# Editing a helical minibinder against a DUF3108 protein

The target, a DUF3108 domain-containing protein from Hymenobacter: MRQLWYLALLPLLAVQCRKEEEAAVTPLPAGLQAYAYFLPGTYWIYRDSASGQLDSVWVTSARTWVHSTKDRNRVYGRNEELEVQMASSSSTAKITYTSQRTCIGIPDSSTFSGSDNDIVPCWLIHQHRANDFATASAVVFAYALRVGQPELNGAAYRYRLPQRLSGGRTFEQVVSVTTRDGDLATRAGFLTRYWWAKGLGVVQQRQYRSIGVQTWTLVREHILQ

The starting design, a 63-residue minibinder: MTKEEIIKILYELLEEIEDAKNKILFILTSSDEDVKNDPKIVETLRILNKAKKIVLEIIKELE

A model of the two together, with the target as the first chain:
């Protein structure tokens, strides 16, 4: 009887299909891409509030790919990631954004502070600055499903401003992140606060240094996404 | 004053609090161990965090 033969094969086919069926790809959130993903042809021009000096930043390459999380020979997850490479007129360092999905195992801020039921960020943007002699990396943006209270030293969302006036312009859906930063040449540490506007990227940054506060504000841009 | 105007001012206040926190954070991360462990500097940051939370609660209630 052929029915028993088919019944014996069904478990083997099911096991084979499971082995060939990979984990579904988690895409980059559209909201994350609106804040932080830009194509070549994009540029920003920033002005130092004190000196009036200009800095031009432009995208040299951009890509996305699928990252697989593996343990030995097993794929536990697959998610889309981004990379944006940039250059600056004021520095020879290469500037790179890379994404990291970190939803698994992220501590809830309410557990450690005894405060709110904040949602921990699921996506980070790392900025890497590198020249021939030195590298520096920091988390410069965090994307969350719900705006909440950030950790003391975290780069998490604190709140989303419906509007922010800066440099005579009004920006919308602005979030900010404060992170540790460092001078590539001297290794001197400082803090940088980044303001991100949806569809524009970084619209302002403020550096807190021993010699004072330095602020760069977006003057002009051309955005390709 | 309208609710919308009050909320706008409260968001501006949040930005001022955040800037103050960043100055304290810079001191804590750039100073000697004696300064890092000064309870009054740490307490200042705690107070600013609490003020921020209260302002956010007020905004939530008005929205």
């Amino acid at each position: 009887m052929r029915q028993l033969w088919y019944l014996a094969l069904l478990p083997l086919l099911a096991v084979q299909c499971r082995k060939e069926e990979e984990a579904a790809v988690t895409p980059l959130p559209a909201g994350l891409q609106a804040y932080a993903y830009f194509l070549p042809g994009t540029y920003w021009i920033y002005r130092d509030s004190a000196s009036g000096q200009l800095d031009s930043v432009w995208v040299t390459s951009a890509r996305t790919w699928v990252h697989s999380t593996k343990d030995r020979n097993r794929v536990y997850g697959r998610n889309e990631e981004l990379e944006v490479q940039m250059a600056s007129s004021s520095s020879t360092a290469k500037i790179t954004y890379t994404s990291q999905r970190t939803c698994i195992g992220i501590p809830d801020s309410s557990t450690f502070s005894g405060s709110d039921n904040d949602i921990v960020p699921c996506w980070l943007i790392h900025q890497h600055r590198a020249n021939d002699f030195a590298t520096a990396s920091a988390v410069v943006f965090a994307y969350a499903l719900r705006v909440g209270q950030p950790e003391l030293n975290g780069a998490a969302y604190r709140y989303r401003l419906p509007q922010r006036l800066s440099g005579g312009r009004t920006f919308e859906q602005v979030v900010s992140v404060t992170t540790r930063d460092g001078d590539l040449a001297t290794r001197a540490g400082f803090l940088t606060r980044y303001w991100w506007a949806k569809g524009l990227g970084v619209v302002q940054q403020r550096q807190y240094r021993s010699i004072g506060v330095q602020t760069w504000t977006l003057v002009r841009e051309h955005i390709l996404q | 004053m309208t609710k919308e105007e009050i909320i706008k001012i409260l968001y501006e206040l949040l930005e001022e609090i955040e800037d103050a926190k960043n100055k304290i954070l810079f001191i804590l991360t750039s100073s000697d161990e004696d300064v890092k462990n000064d309870p009054k500097i740490v307490e200042t940051l705690r107070i600013l965090n609490k003020a921020k939370k209260i302002v956010l609660e007020i905004i939530k209630e008005l929205e």

The site spanned a loop carrying the target's Tyr159, Leu161 and Pro162, and strands carrying Arg164, Arg193, Arg206, Leu191 and Tyr208. The binder laid helix 1 across this mix of positive and nonpolar surface, while helix 3 met the loop.

All structures and outcomes here were computed, with changes in binding reflecting how a structure prediction model rated each interface. Each mutant was built on and compared with the best design so far, called the reference.

## 1. Leu14 to Met

Changing Leu14 to Met gave a poorer predicted binder. Like leucine, the methionine on helix 1 rested against the target's Tyr159, but the pose shifted and the binder's Glu15 lost its hydrogen bond to that tyrosine. The longer, more flexible side chain may have seated the helix less well.

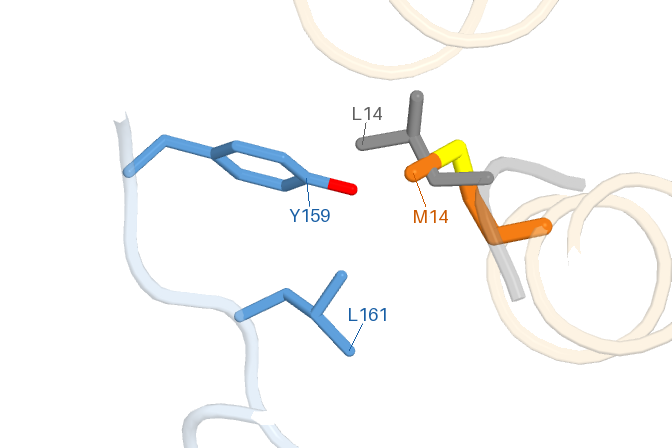
Leu14 to Met beside the target's Tyr159 and Leu161, with the old side chain in gray, the new one in orange and target residues in blue. These views use one predicted model apiece and draw its polar contacts as dashes; the text goes by what most predictions agree on, which may be fewer bonds.

## 2. Asp19 to Thr

Asp19 to Thr was predicted to be very damaging. In the middle of helix 1, the aspartate had formed a salt bridge with the target's Arg206 and a hydrogen bond with Tyr208. The mutant had no reliable pose, plausibly because threonine offers no negative charge to this arginine-rich patch.

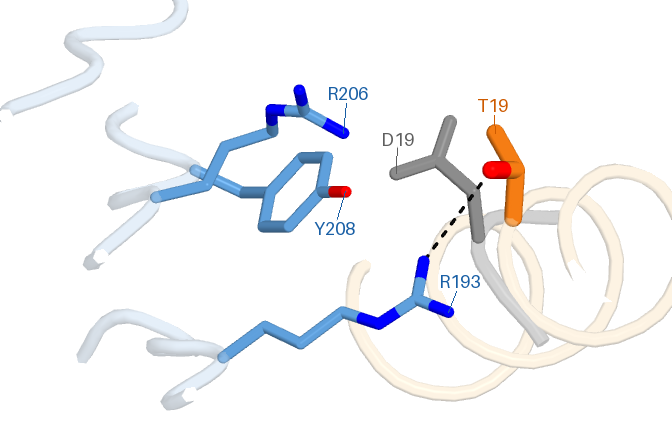
Asp19 to Thr with the target's Arg193, Arg206 and Tyr208.

## 3. Tyr11 to His

With Tyr11 changed to His, the design was a much poorer predicted binder. The tyrosine, early in helix 1, had lain against the target's Tyr159, Leu161 and Pro162. The model could not place the mutant with confidence, suggesting that a smaller, more polar ring covers this nonpolar loop too poorly.

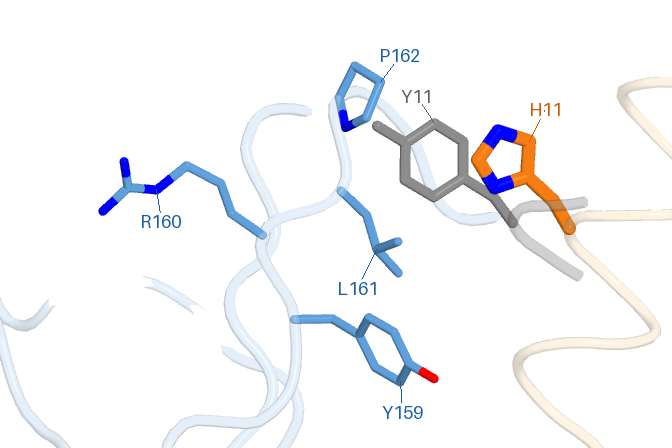
Tyr11 to His near the target's Tyr159, Leu161 and Pro162.

## 4. Tyr11 to Glu and Leu45 to Ile

Together, Tyr11 to Glu and Leu45 to Ile were predicted to be highly damaging. No dependable complex emerged. Leu45, on helix 3, had made no lasting target contact, so suspicion fell on exchanging the loop-covering ring for a charge, though this mutant alone could not separate the edits.

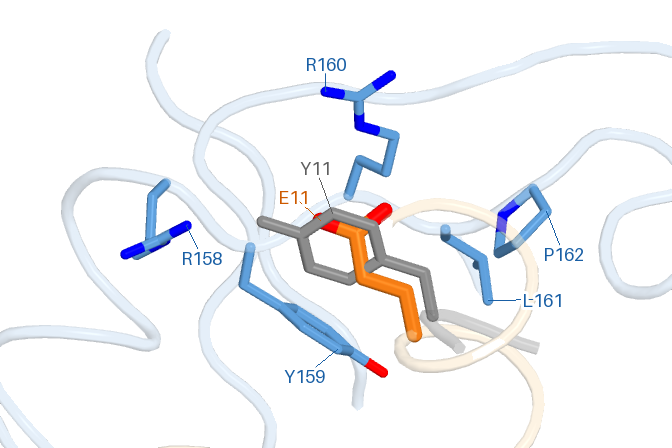
Tyr11 to Glu beside the target's loop from Arg158 to Pro162.

## 5. Lys23 to Glu

Lys23 to Glu produced a far poorer predicted binder. The lysine had leaned from helix 1 onto the target's Tyr208, and the mutant's position was uncertain. That modest contact does not readily explain so large a loss, especially as the nearby target arginines might have welcomed an acid.

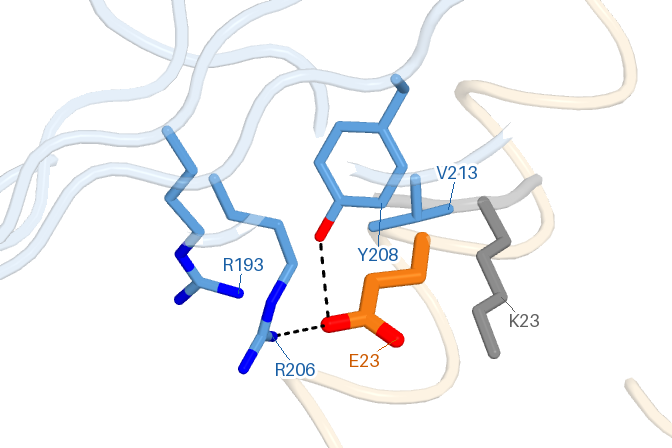
Lys23 to Glu with the target's Arg193, Arg206, Tyr208 and Val213.

## 6. Lys53 to His and Leu56 to His

The helix 3 pair Lys53 to His and Leu56 to His was predicted to be damaging. Position 53 had no persistent target contact before or after. His56 kept leucine's contact with the target's Tyr159, and also touched Arg158 and hydrogen-bonded to its backbone. Added contacts thus did not guarantee a gain. Leucine may simply suit Tyr159 better, but either edit could have been responsible.

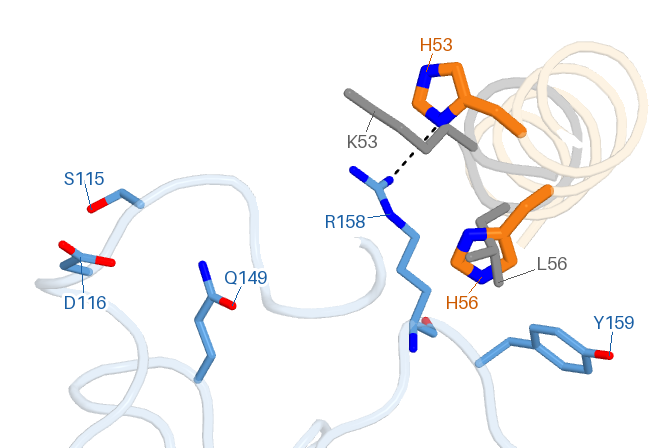
Lys53 to His and Leu56 to His, with target residues including Arg158 and Tyr159.

## 7. Phe26 to Asp

Replacing Phe26 with Asp made a much poorer predicted binder. Late in helix 1, the ring had nestled among the target's Phe190, Leu191, Tyr208, Arg209 and Ser210. The mutant found no convincing pose, probably because a short, charged side chain gives up nonpolar packing and is costly to bury.

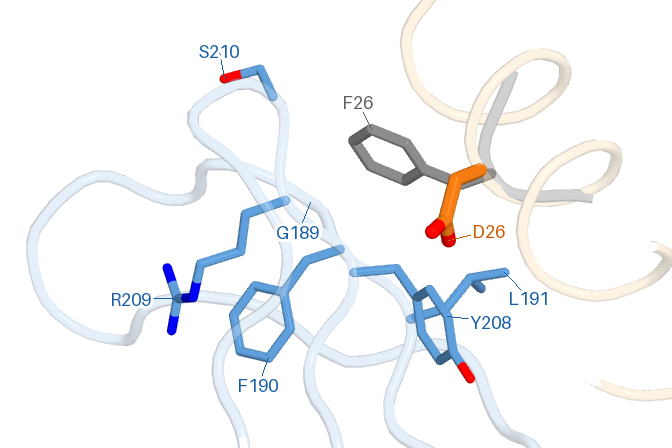
Phe26 to Asp, laid onto the earlier design's pose, among target residues including Phe190, Leu191 and Tyr208.

## 8. Asp19 to Glu

Asp19 to Glu was predicted to be advantageous. Glutamate preserved the salt bridge to the target's Arg206 and the hydrogen bond to Tyr208, and added a salt bridge to Arg193. Its extra methylene apparently carried the same charge within reach of both arginines.

Elsewhere, the binder's Lys52 gained contact with the target's Tyr157, while Lys23 left Tyr208 and Phe26 left Phe190. This mutant became the reference.

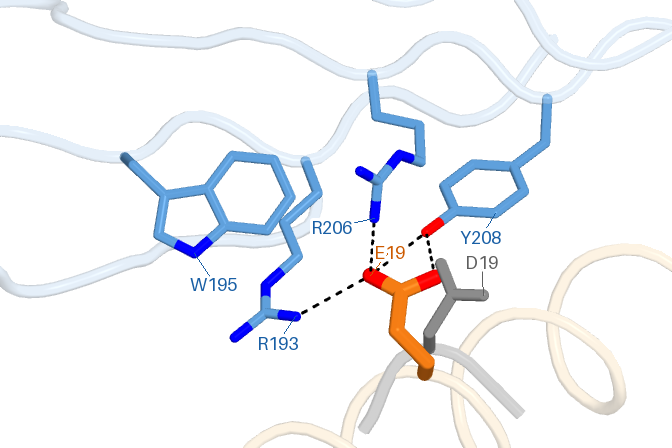
Asp19 to Glu with the target's Arg193, Trp195, Arg206 and Tyr208.

## 9. Tyr11 to Glu

On its own, Tyr11 to Glu was predicted to be severely damaging. The reference's tyrosine had covered the target's Leu161 and Pro162, and without it the model settled on no trustworthy arrangement. This edit could therefore account for mutant 4 without help from Ile45. Like the histidine result, it suggested a need for a broad, largely nonpolar side chain.

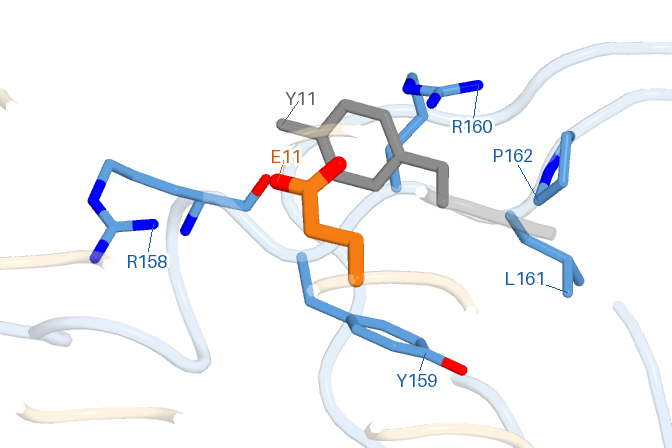
Tyr11 to Glu near the target's Tyr159, Leu161 and Pro162.

## 10. Ser30 to Phe

Changing Ser30 to Phe yielded a better predicted binder. The serine, at the end of helix 1, had not engaged the target consistently, whereas phenylalanine reached its Gly189, Phe190 and Leu191. The ring likely helped by extending the nonpolar patch begun by the binder's Phe26, one turn earlier. The new reference carried Glu19 and Phe30.

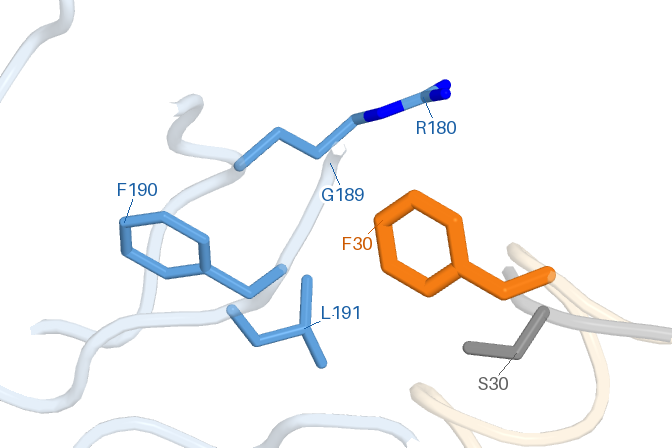
Ser30 to Phe with the target's Arg180, Gly189, Phe190 and Leu191.

## 11. Glu18 to Ile and Glu19 to Val

Combining Glu18 to Ile with Glu19 to Val gave a far poorer predicted binder. Glu18 had lain against the target's Arg193, while Glu19 had paired with Arg193 and Arg206 and hydrogen-bonded to Tyr208. The mutant could not be positioned reliably. Stripping negative charge from opposite the arginines was a likely cause, though each edit's share was unknown.

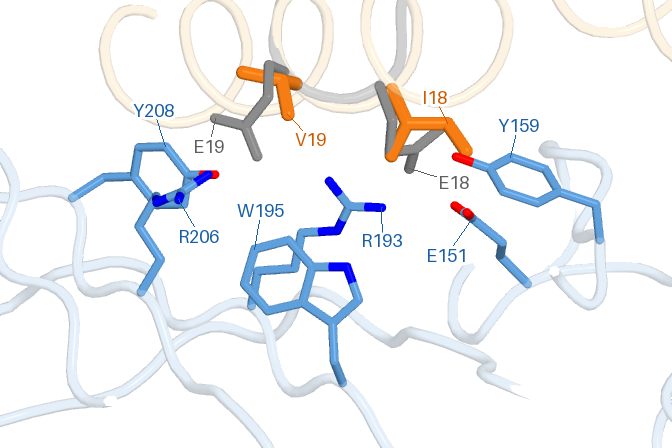
Glu18 to Ile and Glu19 to Val, laid onto the earlier design's pose, near target residues including Arg193, Arg206 and Tyr208.

## 12. Glu15 to Asn and Leu25 to Ala

Glu15 to Asn with Leu25 to Ala, both on helix 1, was predicted to be very damaging. Glu15 had formed salt bridges with the target's Arg164 and Arg193 and hydrogen bonds with Tyr159 and Trp195, while Leu25 had only grazed Leu191. No clear pose remained. The short, neutral asparagine was the likelier culprit, but neither edit was tested alone.

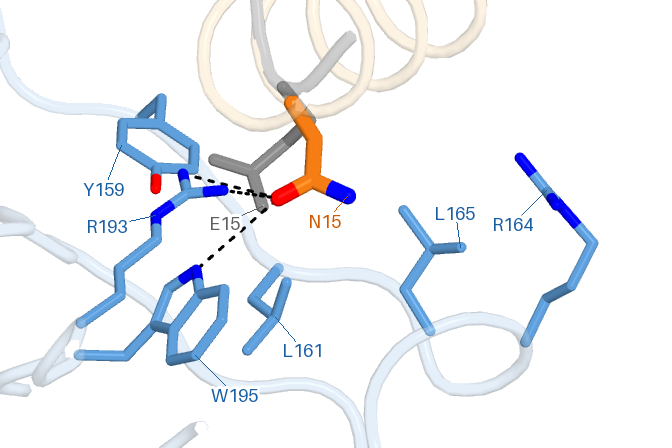
Glu15 to Asn among target residues including Tyr159, Arg164, Arg193 and Trp195.

## 13. Lys21 to Arg and Phe30 to Val

The helix 1 edits Lys21 to Arg and Phe30 to Val were predicted to be tolerated, with little net change. Lys21 had had no regular partner, but arginine formed a salt bridge with the target's Asp108 and a hydrogen bond to the backbone of Gly154. Val30 merely brushed Gly189 and Ser210, giving up the ring's packing.

The binder's Thr29 also gained contact with Phe190, and Phe26 lost Ser210. Gains and losses may have cancelled, and the reference stayed as it was.

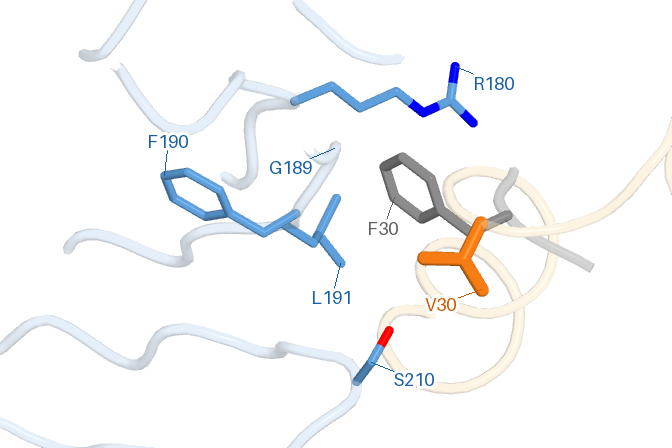
Phe30 to Val near the target's Arg180, Gly189, Phe190, Leu191 and Ser210.

## 14. Leu56 to Tyr

A poorer predicted binder came from changing Leu56 to Tyr. The helix 3 leucine had touched the target's Tyr157 and Tyr159, while the new ring touched only Tyr159 and the pose moved. Along with mutant 6, this hinted that a ring with a polar group fits here less well than an aliphatic side chain.

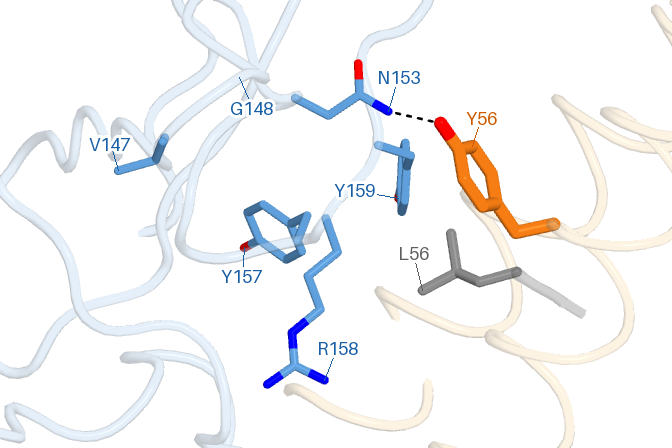
Leu56 to Tyr beside target residues including Tyr157, Arg158 and Tyr159.

## 15. Glu18 to Phe and Glu19 to Gln

Glu18 to Phe plus Glu19 to Gln was predicted to be highly damaging. The model gave no credible placement. Glutamine has glutamate's length and can form hydrogen bonds, but cannot make its salt bridges to the target's Arg193 and Arg206. Lost charge again fitted the result, although a bulky Phe18 beside Arg193 could also have contributed.

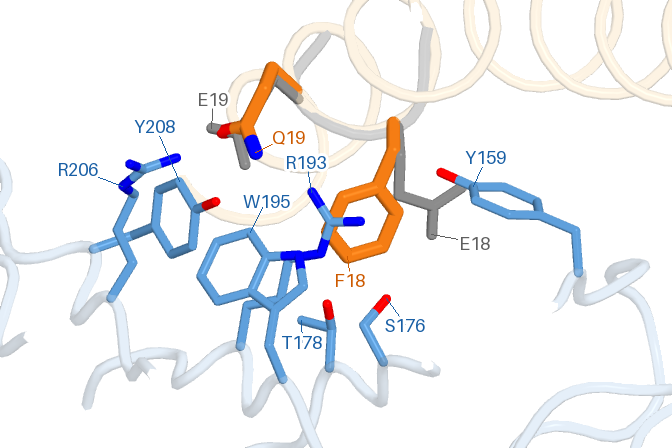
Glu18 to Phe and Glu19 to Gln, laid onto the earlier design's pose, near target residues including Arg193, Arg206 and Tyr208.

## 16. Asn37 to Lys

Asn37 to Lys was predicted to be tolerated, leaving the design about level. Neither side chain held a contact with the target from this spot on helix 2, so the added charge presumably mattered little. The edit was not carried forward.

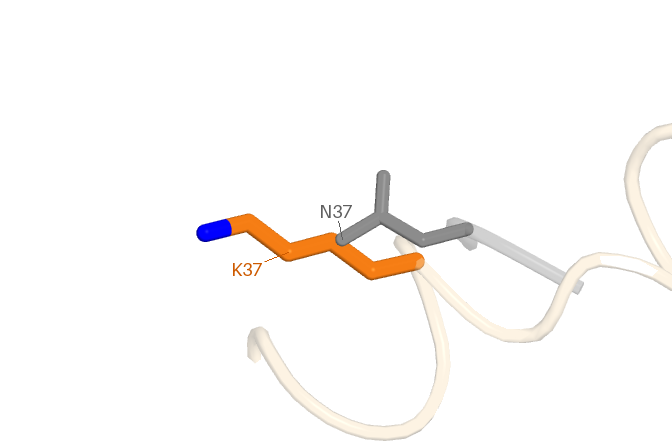
Asn37 to Lys, with no target residue close enough to be drawn.

## 17. Ile9 to Lys and Leu45 to Asp

With Ile9 to Lys and Leu45 to Asp, the design was a better predicted binder. Neither position, on helices 1 and 3 respectively, steadily touched the target before or after, although the binder's Phe30 gained contact with the target's Arg180. Both edits replaced a hydrophobic side chain with a charged one, but the contacts do not explain why the pair helped. Both joined the reference.

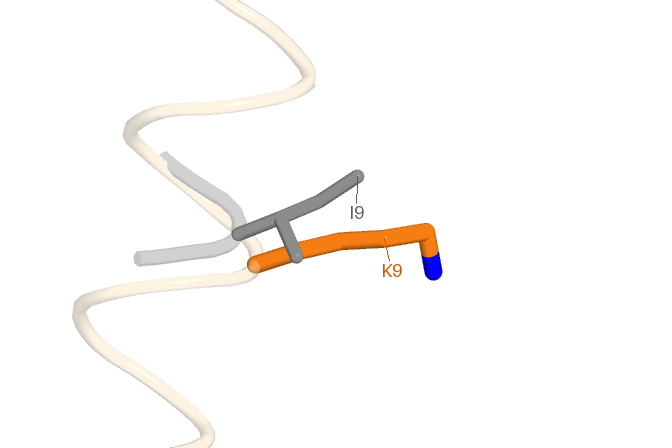
Ile9 to Lys, with no target residue close enough to be drawn.

## 18. Phe26 to Val

Phe26 to Val was predicted to be tolerated, with no clear gain or loss. Valine still met the target's Leu191, Tyr208 and Arg209, though not Ser210, and the binder's Glu15 stopped packing against Tyr159. Set beside the aspartate mutant, this suggested that nonpolar character mattered more than a ring, at least with Phe30 present. The reference kept Phe26.

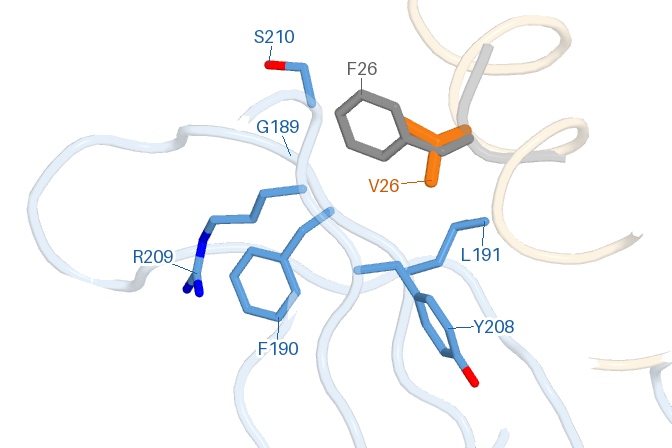
Phe26 to Val among target residues including Leu191, Tyr208, Arg209 and Ser210.

## The final design

Mutant 17 was the best overall and a far better predicted binder than the start, with a confidently modelled interface. It carried Ile9 to Lys, Asp19 to Glu, Ser30 to Phe and Leu45 to Asp.

Its sequence: MTKEEIIKKLYELLEEIEEAKNKILFILTFSDEDVKNDPKIVETDRILNKAKKIVLEIIKELE

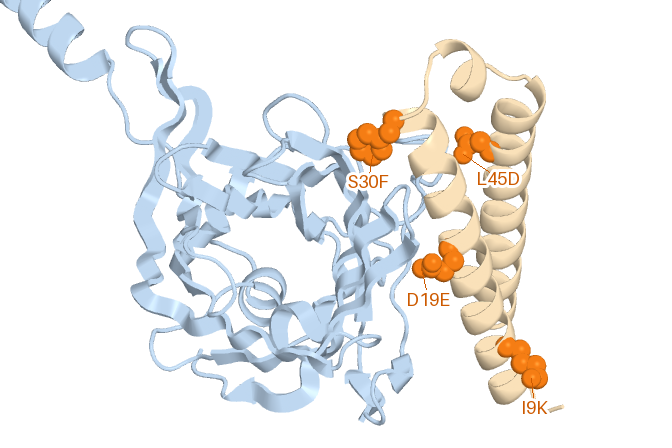
The final complex, with the target in pale blue, the binder in pale orange and side chains that differ from the start as orange spheres.

## What this target wants

The predictions favor a helix with an acidic middle and nonpolar contacts on either side. In the middle, the binder's Glu15 paired with the target's Arg164 and Arg193, and Glu19 with Arg193 and Arg206, where it outdid aspartate. Glu18 lay against Arg193, and the unedited Asn22 hydrogen-bonded to Thr178 and Tyr208. Every mutant that removed an acid at 15, 18 or 19 fared far worse, though only position 19 was tested alone.

At the target's Tyr159 to Pro162 loop, the predictions favor the binder's Tyr11, Leu14 and Leu56. Around the target's Leu191, they favor a nonpolar residue at binder position 26, either phenylalanine or valine, and phenylalanine over serine at 30. They also favor Lys9 and Asp45 as a pair, for reasons that remained unclear.

They argue against histidine or glutamate at binder position 11, methionine at 14, glutamate at 23, aspartate at 26 and tyrosine at 56. Although the site is rich in arginine, negative charge was favored where it could reach those arginines without displacing nonpolar packing.